Engineer: The target is a pyrin domain-containing protein from Boreoeutheria: MGTTLKACLLSILEDLIEEELVKFKFQLTNIDLAEGYNHVPRGTLQQANAVKLADLLIQYYGEEYSNTVTQQVLKAINQRSLAEKLCHRSLGHLHHISEFQFQSW

The starting nanobody, numbered sequentially like the target, is: QVQLVESGGGVVQPGRSLRLSCAASGSLSGITHIGWYRQAPGKQRELVASIRLSLGDTNYADSVKGRFTISRDNSKNTMYLQMNSLKPEDTAVYYCYAAERLPDYYSGSTHYYYWGQGTQVTVSS

Backbone model:
Amino acid sequence: MGTTLKACLLSILEDLIEEELVKFKFQLTNIDLAEGYNHVPRGTLQQANAVKLADLLIQYYGEEYSNTVTQQVLKAINQRSLAEKLCHRSLGHLHHISEFQFQSW
Amino acid sequence: QVQLVESGGGVVQPGRSLRLSCAASGSLSGITHIGWYRQAPGKQRELVASIRLSLGDTNYADSVKGRFTISRDNSKNTMYLQMNSLKPEDTAVYYCYAAERLPDYYSGSTHYYYWGQGTQVTVSS
């Protein structure tokens, strides 16, 4: 389960070019967070590649909130198509899990 | 391997338009982004406009948004940069690029870039 959600995040983050990834990291430190969450420190992000960044997002925000945070950051850096792709894949993943849990087929 | 050839640069007066072309040859396999960078004398190269091939979405630098339009013609393997309302600060060498995703992201770089030769755009009275 966590592997599939992390794979979705990674796929989205790997589709950022280096300048977009730099902007992503900058905005990740500036985005408004829900109560009880902390920003990833700038020093921790400085050299993170897409794999490390996916790990950090899940570590700091958990599986559900990390998707929300990632979508918010993508929108903030004007990557709305990627944000929508992540939303659709996350919704499809949650829908598939829900179908598995509720389906008696 | 991707080879890129730009054309369409020139000298124009402020407020005028130019259209740059970039013809690509070779395989686009593994290419995730195509677009344009520019570099003014004594400044760092900056992204101007890009297309993400997976989704077809575009992105623009704030300084050109609303004035420049990136497009492509897949039947000709050519992309274009329509530059309207040109300003002196748009003066630069413009490079088209194609970015290939590297298989090993542990090296720090996520993409390998193929560059055209560059075409000069000069906006002056």
């Amino acid at each position: 389960m966590g592997t599939t959600l992390k794979a979705c995040l990674l796929s989205i983050l790997e589709d950022l070019i280096e300048e977009e990834l730099v902007k992503f990291k900058f905005q990740l430190t500036n985005i408004d967070l829900a109560e009880g969450y902390n920003h990833v420190p700038r020093g921790t992000l400085q050299q993170a590649n897409a794999v490390k960044l996916a790990d950090l997002l899940i570590q700091y925000y958990g599986e559900e909130y990390s998707n929300t945070v990632t979508q918010q950051v993508l929108k903030a850096i004007n990557q709305r198509s990627l944000a929508e792709k992540l939303c659709h894949r996350s919704l499809g993943h949650l829908h598939h899990i829900s179908e598995f849990q509720f389906q008696s087929w | 391997q991707v080879q890129l050839v730009e054309s369409g640069g020139g000298v124009v007066q402020p407020g005028r338009s130019l259209r740059l072309s970039c013809a690509a040859s070779g395989s686009l396999s593994g290419i995730t982004h195509i677009g344009w960078y520019r570099q003014a004398p004594g400044k760092q190269r900056e992204l101007v406009a890009s297309i993400r091939l997976s989704l077809g979405d575009t992105n623009y630098a704030d300084s050109v948004k609303g004035r420049f339009t990136i497009s492509r013609d897949n039947s000709k393997n050519t992309m274009y940069l329509q530059m309207n309302s040109l300003k002196p600060e748009d003066t630069a060498v413009y490079y088209c690029y194609a970015a290939e995703r590297l298989p090993d992201y542990y090296s720090g770089s996520t993409h390998y870039y193929y560059w055209g030769q560059g075409t000069q755009v000069t906006v002056s009275s």

Where does it sit?

Analyst: On an acidic patch. The binder's R52 forms salt bridges with target D15 and E20, its H33 and H111 rest on target I17, and its L55 meets the target's S81, L82 and K85. Every structure and binding outcome here is predicted, not measured.

Engineer: What do G108L and T110N in CDR3 do?

Analyst: The mutant ranks about level, so the parent sequence stays. L108 reaches target Q47, but N110 loses threonine's backbone hydrogen bond to target E18, perhaps an even trade.

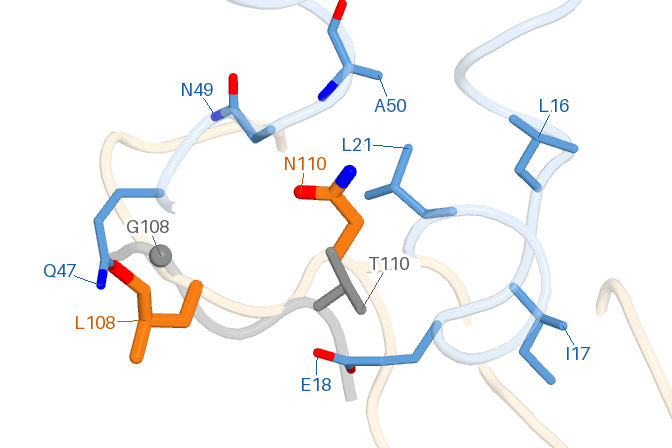
G108L and T110N near target E18 and Q47, with old side chains gray, new ones orange and target residues blue. In every panel, a dashed line is a polar contact in that particular model; only those that persist from model to model count as bonds in the text.

Engineer: And N59R in CDR2 with Y106V in CDR3?

Analyst: Far worse, with no reliable pose. Binder N59 only grazed target E20, N78 and Q79, and Y106 had no steady partner, so the contacts explain little.

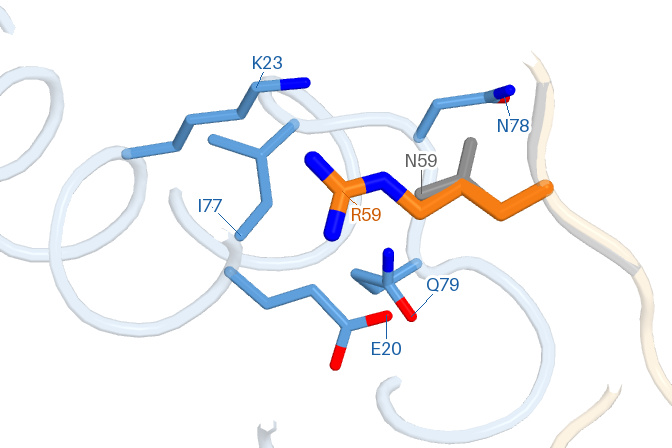
N59R, overlaid on the earlier pose, near target E20, N78 and Q79.

Engineer: What about L28I in CDR1 with S109W and T110N?

Analyst: That ranks better and becomes the parent sequence. Previously unengaged, position 28 now meets S104 and W105 in the target's tail, and binder V2, G26 and I31 also gather around that tryptophan. W109 trades serine's hydrogen bond to target E18 for packing, while N110 keeps the backbone bond there and adds one to target A50. No swap earns sole credit.

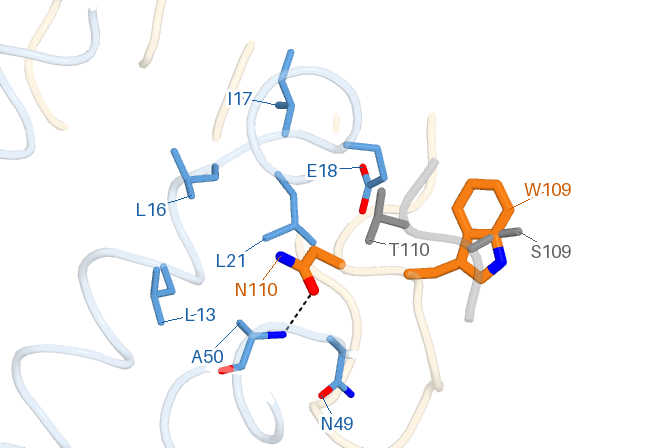
S109W and T110N near target E18 and A50.

Engineer: How do I31Q, L53I and Y113V fare, one in each CDR?

Analyst: They rank far worse and leave the placement uncertain. I31 lay against target W105, L53's backbone bonded to target Q103, and Y113 hydrogen-bonded to target E18. Disturbing any of these could matter.

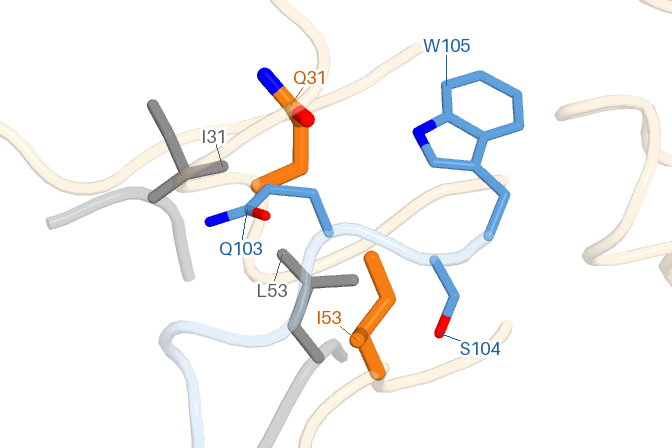
I31Q and L53I near target Q103 and W105.

Engineer: H33I alone, in CDR1?

Analyst: Far worse, without a dependable pose. Histidine covered target I17, and a purely hydrophobic replacement apparently isn't enough. Its flat, polar ring may better suit the neighboring acids.

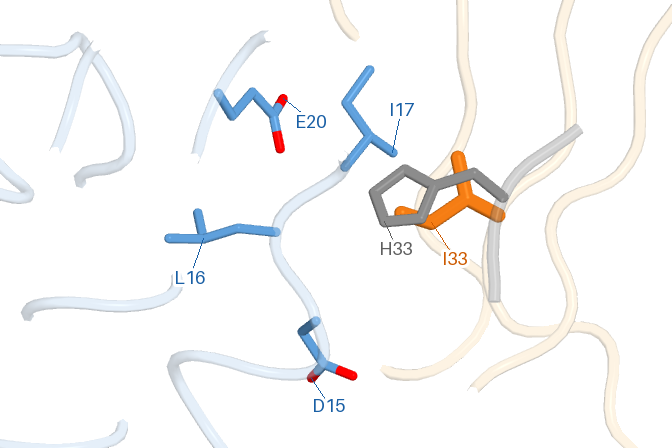
H33I near target D15, I17 and E20.

Engineer: Suppose G56N in CDR2 accompanies G108L.

Analyst: The mutant ranks better, and both swaps carry forward. Leucine lies against target Q47 and A48, where glycine offered little, while position 56 still lacks a steady partner. Binder Y105 gains target N49 and V51, though CDR2 loses some contact with target D15 and K85. Leucine's added surface is a plausible cause, but it isn't isolated.

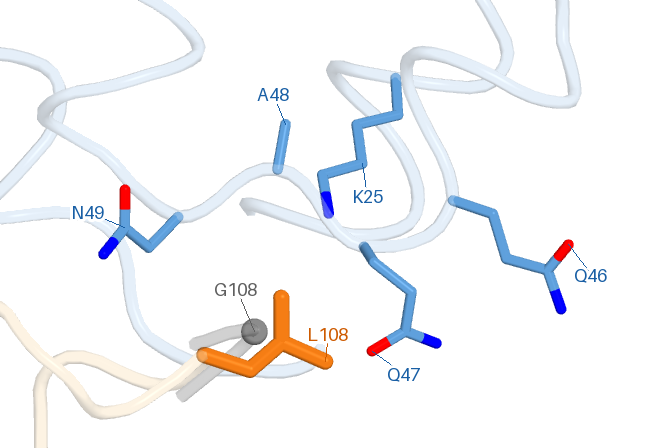
G108L near target Q47 and A48.

Engineer: What happens with N110V?

Analyst: It ranks far worse, and no trustworthy pose emerges. In the parent sequence, N110 hydrogen-bonds to the backbone of target L13 and rests against target E14. Valine's side chain cannot make that bond, which likely matters.

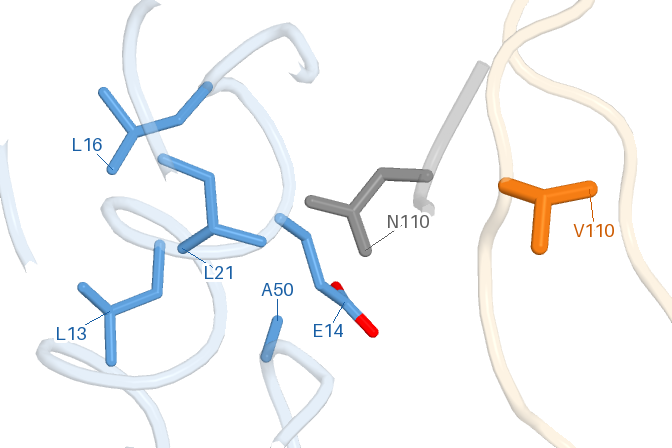
N110V near target L13 and E14.

Engineer: L53P in CDR2 with S107W in CDR3?

Analyst: Far worse. Proline keeps leucine's contact with target F102, and W107 makes a backbone bond to target N49, which serine only brushed. The contacts don't explain the drop, though proline might strain the loop.

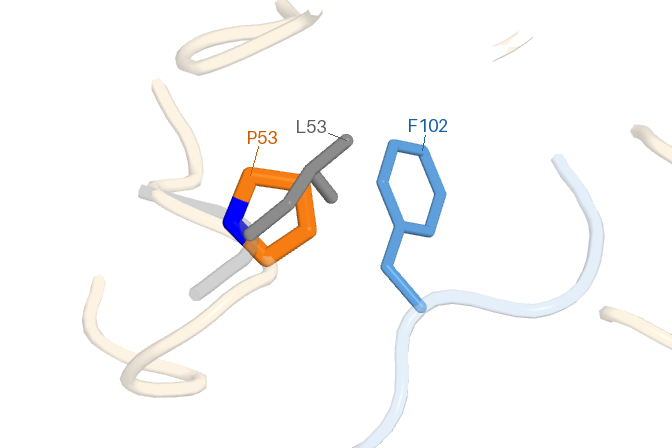
L53P beside target F102.

Engineer: And I31V, L53H and Y106E together?

Analyst: That mutant ranks worse. Positions 31 and 53 still meet target W105 and F102, respectively, and 106 loses only a faint touch on target N49. Poorer hydrophobic packing is possible, but the cause is unclear.

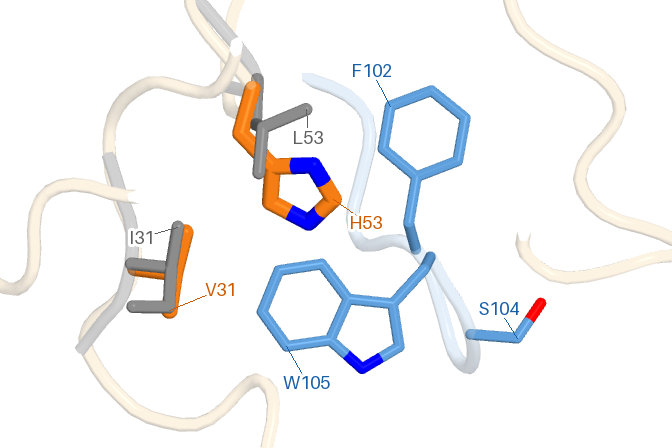
I31V and L53H near target F102 and W105.

Engineer: How about T32I in CDR1 with Y97W and Y113E in CDR3?

Analyst: It ranks far worse, with no credible placement. T32 and Y97 only skimmed the target around I17, whereas Y113 packed against target E18 and bonded to its backbone. A glutamate there might be repelled.

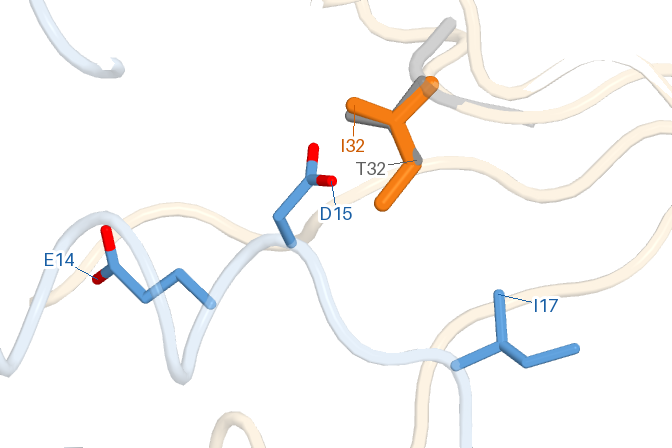
T32I near target D15 and I17.

Engineer: What of T32N, A98F and L108N?

Analyst: Far worse, despite a new hydrogen bond from N32 to target D15. N108 gives up leucine's packing on target Q47 and A48. F98 loses alanine's contact with target W105, and binder V2, A24 and G26 lose theirs too. Phenylalanine may crowd the tryptophan out.

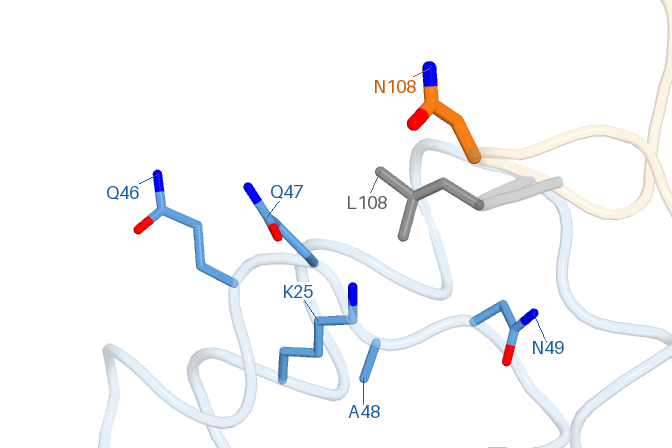
L108N near target Q47, A48 and N49.

Engineer: L108Y with W109S?

Analyst: This pair ranks worse. Tyrosine merely grazes target Q47, where leucine packed, and serine abandons tryptophan's contacts with target E18, L21 and V22. Both probably bury less surface.

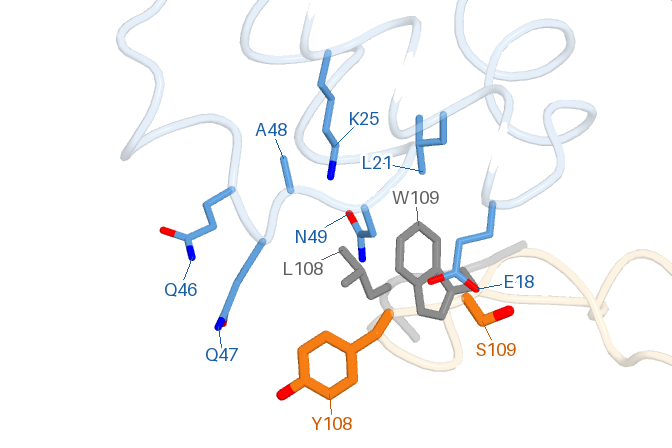
L108Y and W109S near target E18, L21 and Q47.

Engineer: And I28L with N110G?

Analyst: The mutant ranks far worse and has no reliable pose. I28 touched target F102, Q103 and W105, which leucine's different branching may fit poorly. Glycine removes the amide at target L13 and may loosen CDR3. Either could be responsible.

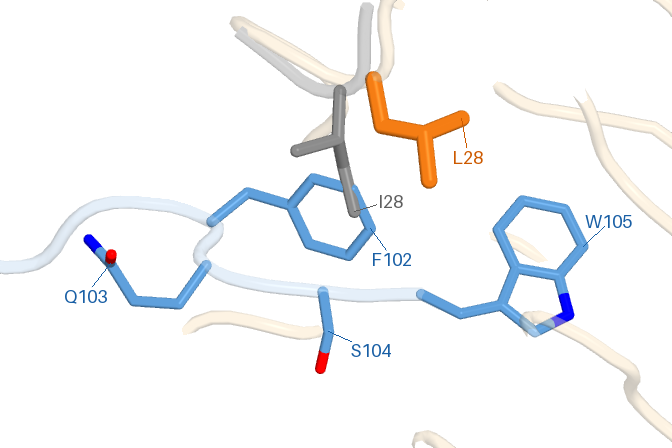
I28L near target F102, Q103 and W105.

Engineer: What does G30S in CDR1 do?

Analyst: It ranks worse. Neither residue steadily touches the target, yet binder V2, G26 and I31 lose target W105. Glycine may permit a loop shape that accommodates the tail.

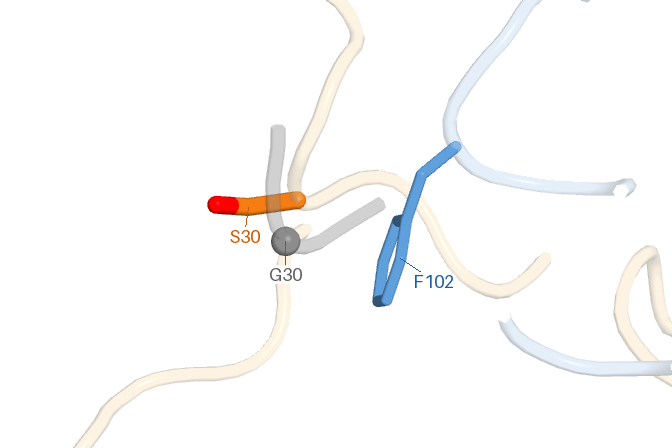
G30S near target F102.

Engineer: And Y106S?

Analyst: Better, making it the parent sequence. Tyrosine only brushed target N49, and serine has no steady partner. Binder Y105 gains target E14 and binder L55 regains target K85, so the benefit looks indirect, perhaps from CDR3 settling differently.

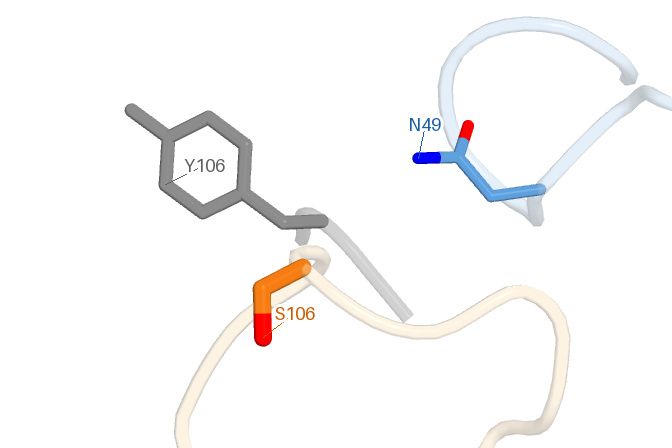
Y106S near target N49.

Engineer: How do R52W and D57S in CDR2 fare with A98W?

Analyst: They rank far worse, leaving the pose unresolved. Tryptophan cannot replace R52's salt bridges to target D15 and E20. However, D57 bonded to target S81 and A98 adjoined target W105, so the blame may be shared.

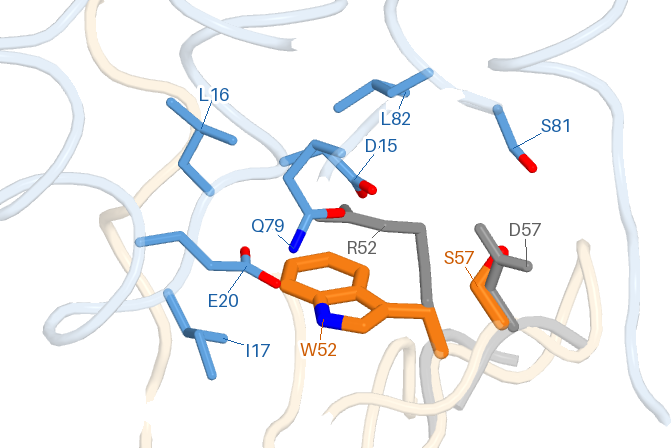
R52W and D57S, overlaid on the earlier pose, near target D15, E20 and S81.

Engineer: What about S54T in CDR2 with L108F and N110K?

Analyst: Far worse, with no convincing placement. S54 met target F100, L108 met target Q47 and A48, and N110 bonded to the target backbone at L13 and L16. Lysine may be too long there, though all three swaps add bulk.

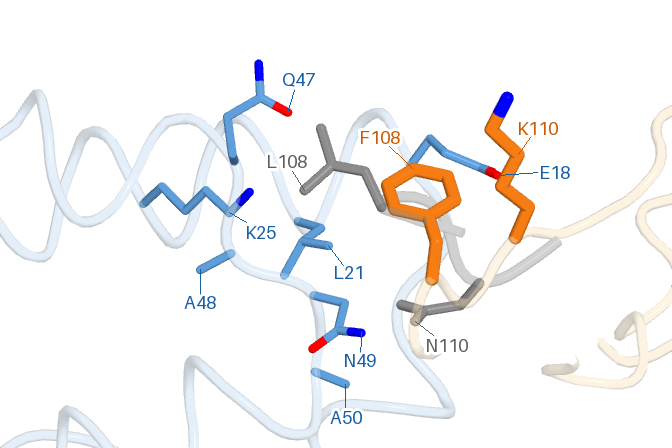
L108F and N110K near target E18, Q47 and A48.

Engineer: Which design ranks best overall?

Analyst: The one carrying L28I, G56N, Y106S, G108L, S109W and T110N. It ranks far better than the start, with a confidently predicted interface: QVQLVESGGGVVQPGRSLRLSCAASGSISGITHIGWYRQAPGKQRELVASIRLSLNDTNYADSVKGRFTISRDNSKNTMYLQMNSLKPEDTAVYYCYAAERLPDYSSLWNHYYYWGQGTQVTVSS

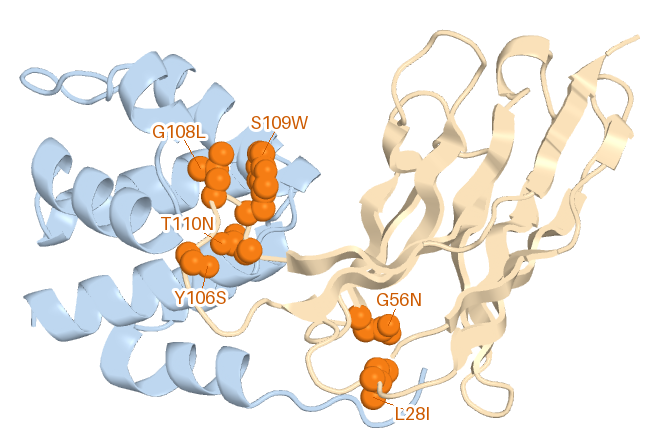
The final complex, with the target pale blue, the binder pale orange and changed side chains as orange spheres.

Engineer: So what does this target want?

Analyst: The predictions favor charged and polar partners for its acidic patch: binder R52 for target D15 and E20, binder R101 for target E14, and binder H33 over target I17 and E20. In CDR3, they favor asparagine at 110 for bonds to the target backbone, leucine at 108 against target Q47 and A48, and aromatics at 109 and 113 around target E18. Serine suits the unengaged position 106.

They also favor a hydrophobic cradle for target W105, including binder V2, I28, I31 and a small A98, with glycine kept at 30 and binder L53 beside target F102. The clearest swaps to avoid are H33I, N110V and G30S, each unfavorable alone. Bulk at 98 and loss of R52 or Y113 also look unfavorable, though that evidence comes only from combined swaps.